The target is a DUF3000 domain-containing protein from Propionibacteriaceae.

Target sequence: MAADSDETAARQRFDSLVVAIEQFHWRADVSVQTIAAPQRLAEYSYALEADLGRHDEELGSGRLVMLHDPLGSDAWQGTHRLVSLVRADTDFELVTDPLIGEVGWSWFTEALDERKARYRAPAGTVTVVSSRFFGDMNTEPDRAEVEIRTSWTPVLDATTDITAHLAAWQALICHVAGLPPLPEGISPLIPRPWQGPSRDLGDELNNE

Starting nanobody binder, numbered sequentially along the chain: EVQLVESGGGLVQAGGSLRLSCVASGITLDRAIMAWYRQPPGNERDWVATIMGDKIAYADSVKGRFTVSRDNAKNTLYLQMNSLEPEDTATYYCWDYLARIWGQGTLVTVSS

Structure prediction before any mutation:
């Protein structure tokens, strides 16, 4: 009886987080879809992918997994884990900076800190792959790809929910792709202006 | 470019053992969600095992016989397969879940 009640509560908490994720308002240039979560890594799991594009060109992409084990783990320092990959193609000159690893890591931590998305046990890698083209035939421009893999434990309570972490993750995708973040004060939690609106009302109040 | 290269497949008699390797380049396995899949001849790919950090999960059909491990210094994922059965005959693939990248595969044939 008690074990069944605890399992029900854990499932309900996780389902509430999934609902919050599904109600999150992404940037107009970010396309998001749910994907199959990894097999049996945790009691509860949810995964999504995001693509950032403009003018039919993909500028960057990401995949995010949310894991929950009610018993937690020491490695997580908590019961939830977010695991992320974000990548974009970029110009060779931008990734030849010897500090690119530190810069990429700072994009991740600053995205969370600026949005007050509290976290524990952050870990990750910044990987840069570049190609230089040589020879006397066609000259291709040098190419580079930046990949940032991170994992962290969100601190979730009555005052901080998962949506701050989604906003941070979206900002990370934009940084990796070379786009500025949304201006301060524009929150992905702000609903689209009510257009279909309640067409009954189509007034100034629905102009948000 | 990110690449995964499997090796270690071959012909083995039932009851035998093989160790498969998956060498990664262009990524760091330490922070990856990695998986082994297998595709029996004429069938779909079946999940075998997944590893992320210290967490490892196995399909019921291989639990107790197969062991996944990782060597971060060599950036290599392993699948130790013991007590092999003819039903384990398949092409084995490693897979990077987050990057959605498959290796080429390595064929394992278990003869009775």
């Amino acid at each position: 009886m008690a074990a069944d009640s605890d399992e029900t509560a854990a499932r309900q908490r996780f389902d509430s987080l999934v609902v919050a994720i599904e109600q999150f308002h992404w940037r107009a240039d970010v396309s998001v879809q749910t994907i199959a979560a990894p097999q049996r890594l945790a009691e509860y799991s949810y995964a999504l992918e995001a693509d950032l594009g403009r003018h039919d060109e993909e500028l960057g992409s990401g995949r995010l997994v949310m894991l929950h084990d009610p018993l937690g783990s020491d490695a997580w320092q908590g019961t939830h884990r977010l695991v992320s990959l974000v990548r974009a193609d970029t110009d060779f000159e931008l990734v030849t900076d010897p500090l690119i690893g530190e810069v990429g890591w700072s994009w991740f931590t600053e995205a969370l800190d600026e949005r007050k998305a509290r976290y524990r046990a952050p870990a990750g890698t910044v990987t840069v792959v570049s190609s230089r083209f040589f020879g006397d035939m066609n000259t291709e421009p040098d190419r580079a790809e930046v990949e940032i893999r991170t994992s962290w434990t969100p601190v979730l309570d009555a005052t901080t929910d998962i949506t701050a972490h989604l906003a941070a993750w979206q900002a990370l995708i934009c940084h990796v792709a070379g786009l500025p973040p949304l201006p301060e004060g524009i929150s992905p939690l702000i609903p689209r202006p009510w257009q279909g609106p309640s067409r009954d009302l189509g007034d100034e109040l629905n102009n948000e | 470019e990110v690449q995964l290269v499997e090796s270690g497949g071959g012909l083995v008699q039932a009851g035998g053992s093989l160790r498969l390797s998956c060498v990664a380049s262009g990524i760091t396995l330490d922070r990856a969600i990695m998986a082994w899949y297998r595709q029996p001849p004429g069938n779909e790919r079946d999940w075998v095992a997944t590893i992320m950090g210290d967490k490892i999960a196995y399909a019921d059909s291989v639990k107790g016989r197969f062991t996944v491990s990782r060597d971060n210094a060599k950036n290599t994922l392993y699948l130790q397969m013991n007590s092999l059965e003819p039903e384990d005959t398949a092409t084995y693939y490693c897979w990077d879940y987050l990057a959605r990248i498959w290796g080429q595969g390595t064929l394992v044939t278990v003869s009775s």

All structures and binding outcomes here are computational predictions, and none has been measured.

What happens if the starting design, our first reference, takes I51L and Y97G together? The binder's I51, in CDR2, only grazes target L41, while Y97, in CDR3, hydrogen-bonds to the backbone of target A36 and lies against A36, A37, P38 and V65. Predicted affinity falls sharply, and the variant cannot be placed reliably on the target. Losing the tyrosine ring is the likelier cause, since glycine has no side chain to replace it, but the two mutations are not tested separately.

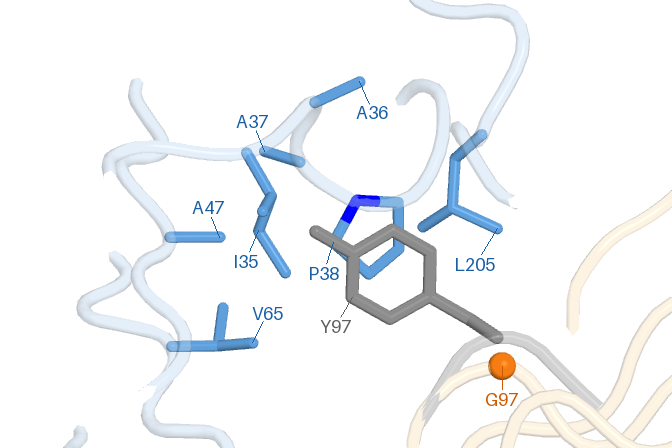
Y97G beside target A36, A37, P38 and V65, with the old side chain in gray, the new residue in orange and target residues in blue. Dashes in these pictures mark polar contacts in a single prediction; the discussion ignores those that don't recur across predictions.

How does I33A fare, shortening a CDR1 side chain that rests on target P38 and V83? It comes out behind the reference in the prediction. The binder adopts a different pose, with A33 against target V103. Alanine is probably too short to fill the hydrophobic space that isoleucine occupies.

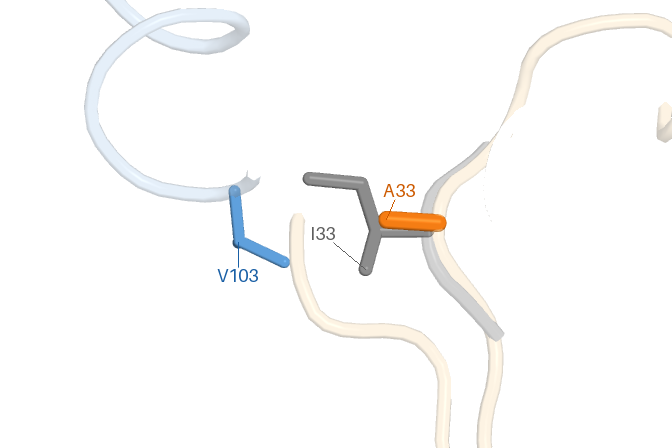
I33A near target V103, with the old binder laid onto the new pose.

Does T28S matter, given that this CDR1 threonine touches target T125? The mutation is predicted to be neutral, and the reference stays. The modelled pose changes, and S28 has no lasting contact with the target. The threonine's methyl group seems to contribute little, although the altered pose makes that reading uncertain.

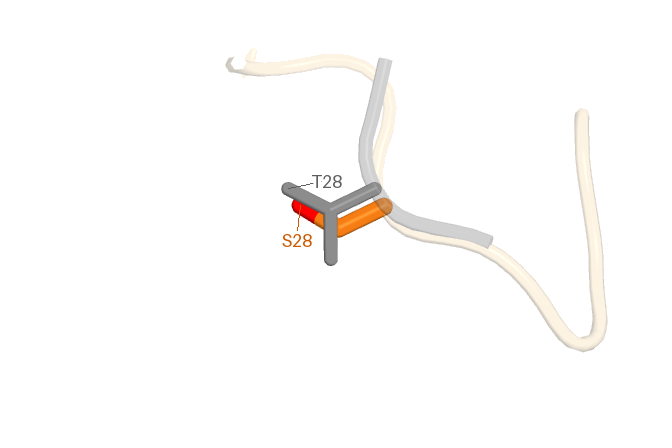
T28S with the old binder laid onto the new pose and no target residue close enough to draw.

What about replacing two CDR3 charges with D96Q and R100Y? The binder's D96 forms a salt bridge with target R149, whereas R100 lies against the similarly charged target R63. This variant lands far behind in the prediction. It binds in another pose, where Q96 has no steady partner and Y100 hydrogen-bonds to target T90 and touches L94, G178 and P193. Losing the salt bridge may outweigh any relief from repulsion, though either mutation could be responsible.

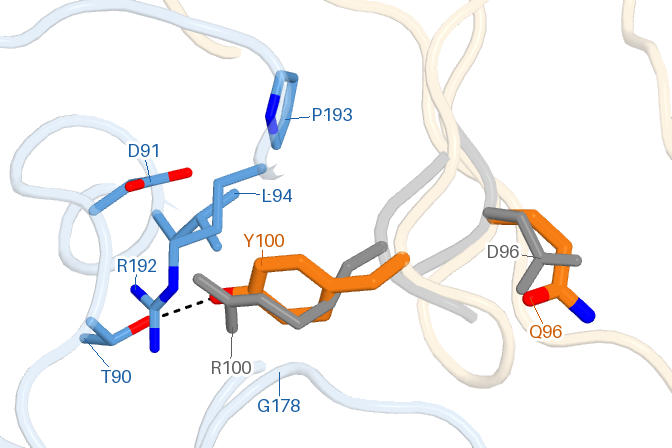
D96Q and R100Y with target T90, L94, G178 and P193, the old binder laid onto the new pose.

What does Y97S do, keeping a hydroxyl but removing the ring that meets target A36, A37, P38 and V65? Predicted affinity falls. The pose shifts, S97 only brushes target P38, and the binder's L98 loses its packing against target R63. A hydroxyl on so short a side chain apparently cannot replace the reach and broad surface of tyrosine.

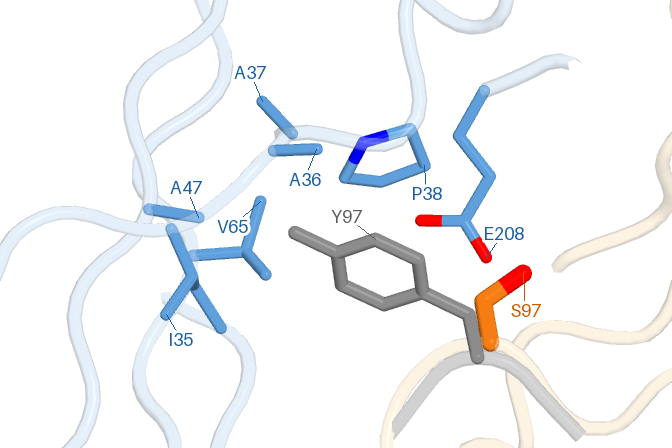
Y97S with target A36, A37, P38 and V65.

How does I33W compare, placing a larger side chain where isoleucine meets target P38 and V83? It is predicted to be strongly deleterious. The binder moves to another surface, where W33 touches target L94, D97, I100, V103 and W107 and hydrogen-bonds to D97. Tryptophan probably does not fit the original site, and new contacts elsewhere need not mean a better interface.

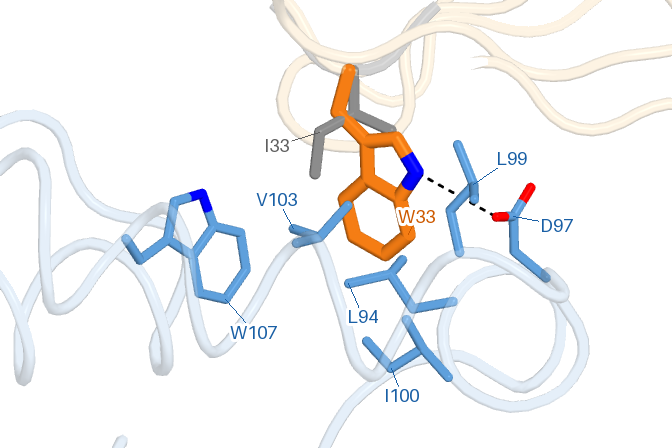
I33W among target L94, D97, I100, V103 and W107, with the old binder laid onto the new pose.

What follows from pairing T28D with K55R? The binder's T28 touches target T125, and K55, in CDR2, lies against target L41 and W76 while forming a salt bridge with D69. Predicted affinity rises, and this variant becomes the reference. D28 still touches T125, while R55 keeps the salt bridge and the W76 contact and now hydrogen-bonds to the L41 backbone. Arginine's guanidinium group can serve several partners at once, which may explain the gain, but D28 could also contribute.

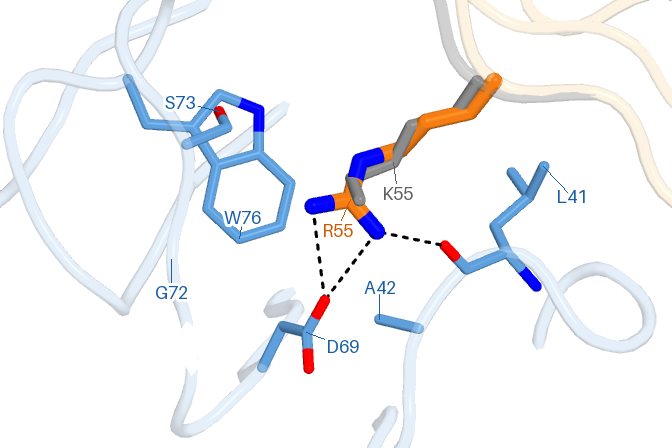
K55R with target L41, D69 and W76.

Where do I56T and L98R take this reference? The binder's I56, in CDR2, makes no consistent target contact, while L98, in CDR3, rests against target R63 and L85. The pair comes out behind in the prediction. In a different pose, R98 forms salt bridges with target E110 and E114 and touches H175. A positive charge is plausibly unwelcome beside target R63, although an effect of I56T cannot be excluded.

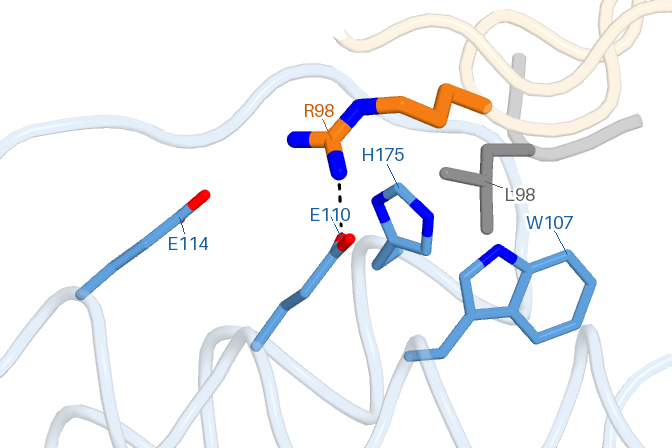
L98R near target E110, E114 and H175, with the old binder laid onto the new pose.

What is the effect of M52F, at a CDR2 position that contacts target L41 and L67? It is predicted to be beneficial and is carried forward. F52 keeps both contacts and also reaches target V83, which methionine touches in the starting design but not in the reference it replaces. The flat, rigid ring probably fills this hydrophobic patch more consistently than a flexible chain.

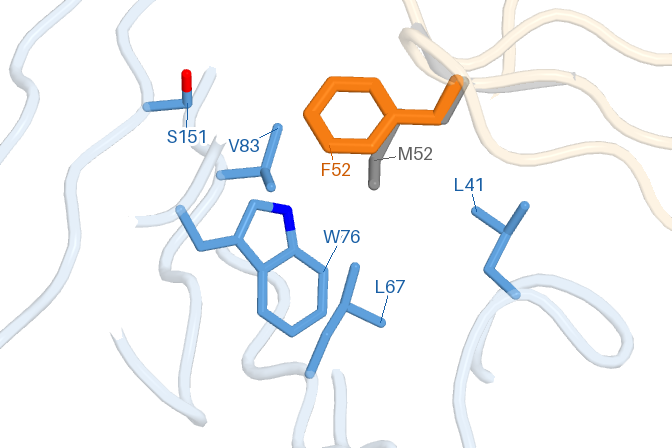
M52F with target L41, L67 and V83.

And an aromatic ring in CDR3, through L98W? The leucine sits against target R63 and L85, and its backbone hydrogen-bonds to R63. Predicted affinity falls steeply. W98 retains those interactions and adds target V65, V83 and S84, while binder R31 gains target R149 and binder R100 forms a salt bridge with target E49. However, the binder's D28, I33 and F52 lose their contacts with target T125, V83 and L67, respectively. The bulky ring seems to make room for itself at the expense of the surrounding fit.

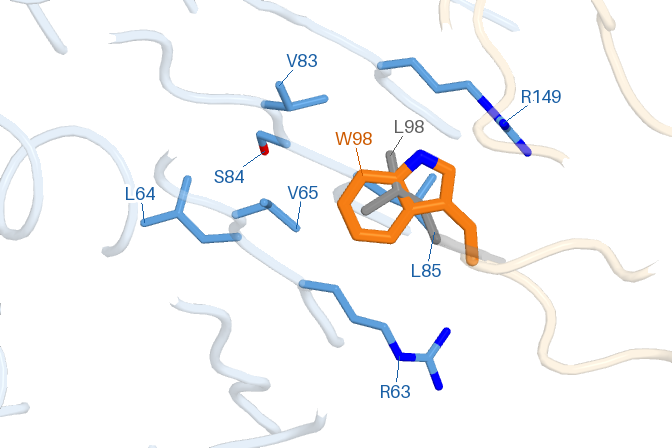
L98W among target R63, V65, V83, S84 and L85.

How does Y97S behave now that the reference has changed? Here the tyrosine hydrogen-bonds to the backbone of target A36 and covers A37, P38 and V65. The variant again comes out behind in the prediction. S97 has no stable contact, and binder L98 trades its packing on target R63 for V83 and S84. The same result in two backgrounds suggests that the tyrosine itself matters.

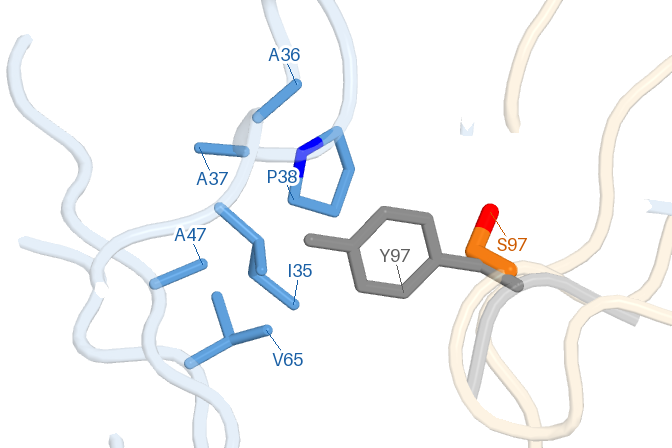
Y97S beside target A36, A37, P38 and V65.

What if F52N puts a polar amide where the binder's ring meets target L41, L67 and V83? The mutation is predicted to be highly deleterious. No dependable pose emerges, so there are no new contacts to interpret. Asparagine would probably cover less of the patch, and these nonpolar side chains offer it no hydrogen bonds in return for leaving water.

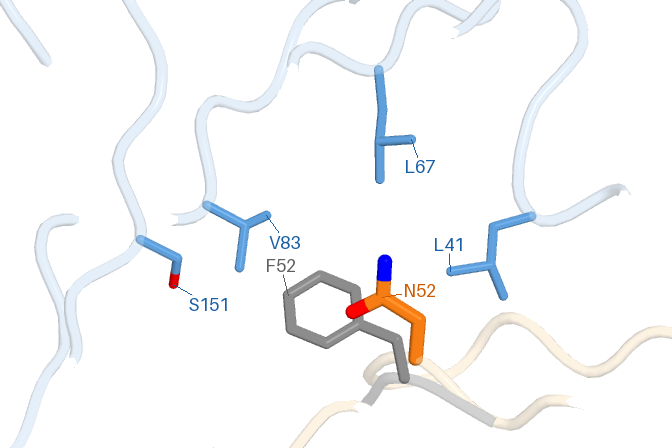
F52N with target L41, L67 and V83, the variant laid onto the earlier design's pose.

How do T50S and A99Y work together? The binder's T50, in CDR2, touches target L41, and A99, in CDR3, only skims target R63, L85 and R149. The prediction puts this variant far behind. S50 still touches L41, and Y99 lies against target L85 and E147, hydrogen-bonding to the latter. Some other contacts appear, but binder I27, I33 and Y97 lose target R149, L41 and V65, respectively. Accommodating the tyrosine may disturb the wider interface, though the part played by T50S is unresolved.

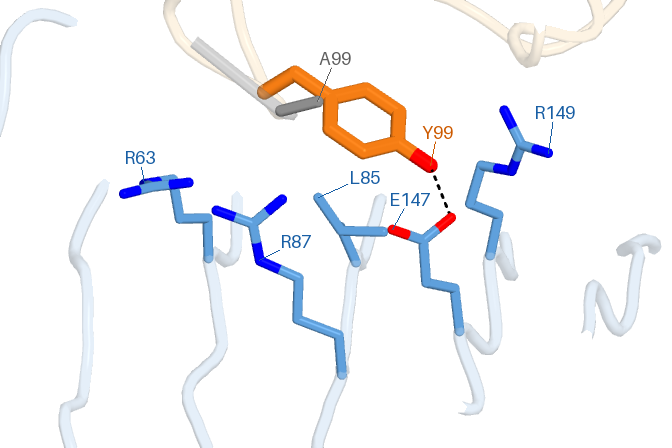
A99Y with target R63, L85, E147 and R149.

What comes of R31M, replacing a CDR1 arginine that in this reference touches only target A123? Predicted affinity rises, and the mutation joins the reference. M31 contacts target A123, G124, R149, T150 and S151, although the backbone of binder Y58 loses a hydrogen bond to target R40. An uncharged, flexible side chain can probably settle beside R149 more easily than another arginine can.

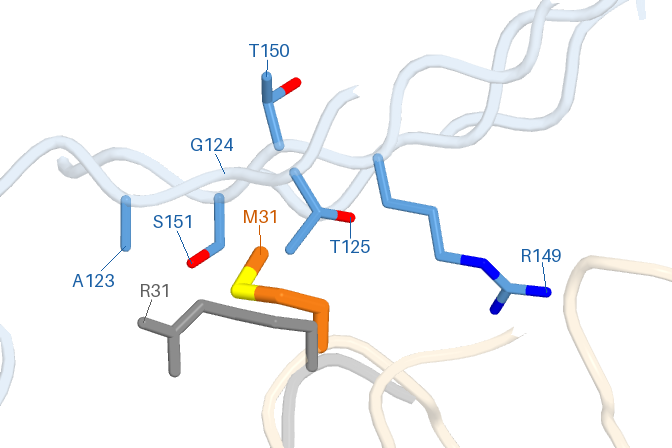
R31M among target A123, G124, R149, T150 and S151.

What does I33R bring to a position that now contacts target P38, L41 and V83? It brings a large fall in predicted affinity, and no convincing placement of the binder is found. Burying a long, charged side chain among nonpolar residues is probably costly. Together with the alanine and tryptophan variants, this points to a site that selects for both size and hydrophobicity.

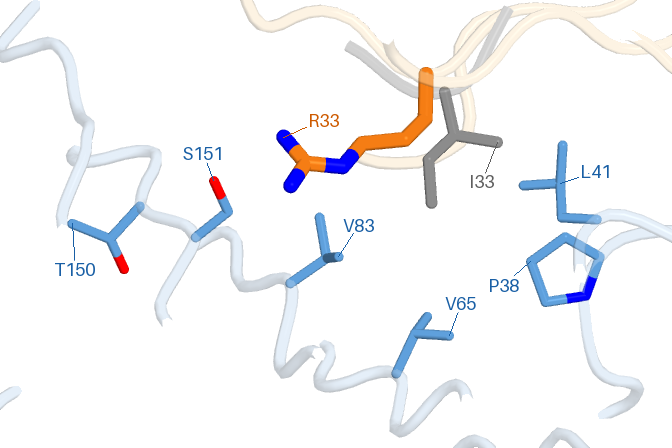
I33R with target P38, L41 and V83, the variant laid onto the earlier design's pose.

How does CDR2 respond to F52T with Y58L? The binder's F52 spans target L41, L67 and V83, while Y58 scarcely reaches target R40. The pair is predicted to be deleterious. T52 keeps only L41, and binder I33 loses its own contact with that residue. The L58 backbone hydrogen-bonds to R40, but the binder's K63 also brings a like charge near that arginine. Reduced hydrophobic coverage would fit the other results at position 52, though Y58L may share the blame.

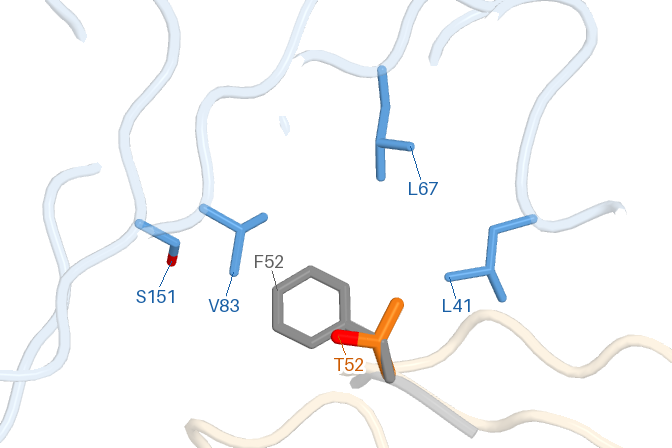
F52T with target L41, L67 and V83.

Does G26K change anything, at a CDR1 glycine that lightly brushes target T127 and E147? The variant comes out about level in the prediction and is not kept. K26 only grazes T127, while binder Y58 regains its backbone hydrogen bond to target R40 and binder I27 loses target R149. The lysine probably stays mostly in solvent at the rim of the interface.

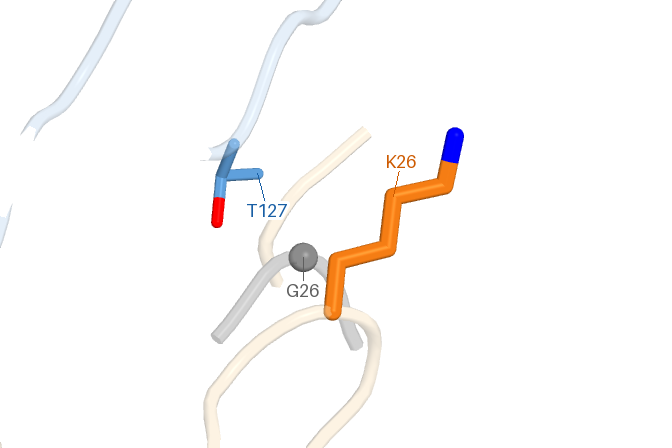
G26K near target T127.

What happens when I33F and L98I change shape while staying hydrophobic? The binder's I33 meets target P38, L41 and V83, and L98 touches target R63 and L85, with a backbone hydrogen bond to R63. Predicted affinity falls a long way. Both new side chains keep the same packing partners, but the backbone bond to R63 now comes from binder Y97. Binder R55 gains packing on target L41, while D28 loses target T125 and M31 loses target R149 and S151. Extra bulk or altered branching may displace CDR1, and this pair cannot tell us which.

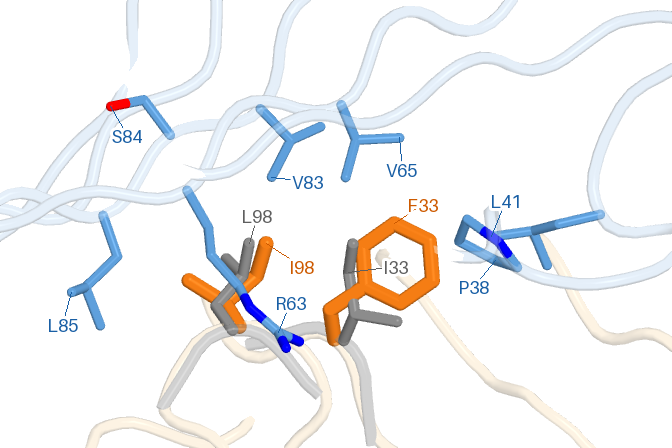
I33F and L98I with target P38, L41, R63, V83 and L85.

The best design overall carries T28D, R31M, M52F and K55R. It comes out far ahead of the starting design in the prediction, and its interface is modelled with confidence.

Final sequence: EVQLVESGGGLVQAGGSLRLSCVASGIDLDMAIMAWYRQPPGNERDWVATIFGDRIAYADSVKGRFTVSRDNAKNTLYLQMNSLEPEDTATYYCWDYLARIWGQGTLVTVSS

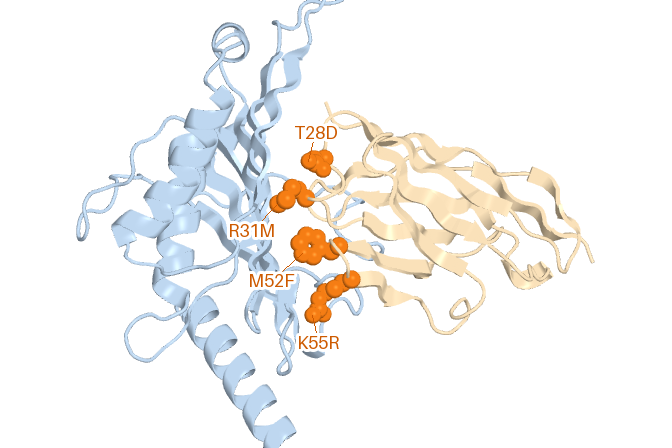
The whole final complex, with the target in pale blue, the binder in pale orange and the side chains that differ from the start as orange spheres.

For this target, the predictions favor closely fitting hydrophobic side chains over its P38, L41, L67 and V83 patch: isoleucine at binder position 33 and phenylalanine at 52. In CDR3 they favor tyrosine at 97, reaching the target's A36 backbone, and leucine at 98, against target R63 and L85. At binder position 31, uncharged methionine is preferred to arginine beside target R149.

Around that core, the favored design pairs binder R55 with target D69, binder D96 with target R149, and framework D60 with target R40. The support for R55 is shared with D28, and none of these salt bridges is tested alone. Binder positions 26 and 28 appear more tolerant.

The predictions argue against shrinking binder residues 33 or 97, putting a charge at 33 or a small polar residue at 52, and introducing tryptophan at 33 or 98. Paired mutations also suggest caution with arginine at 98, tyrosine at 99 and removal of the charge at 96. Added contacts tend to be favored only when the surrounding packing survives.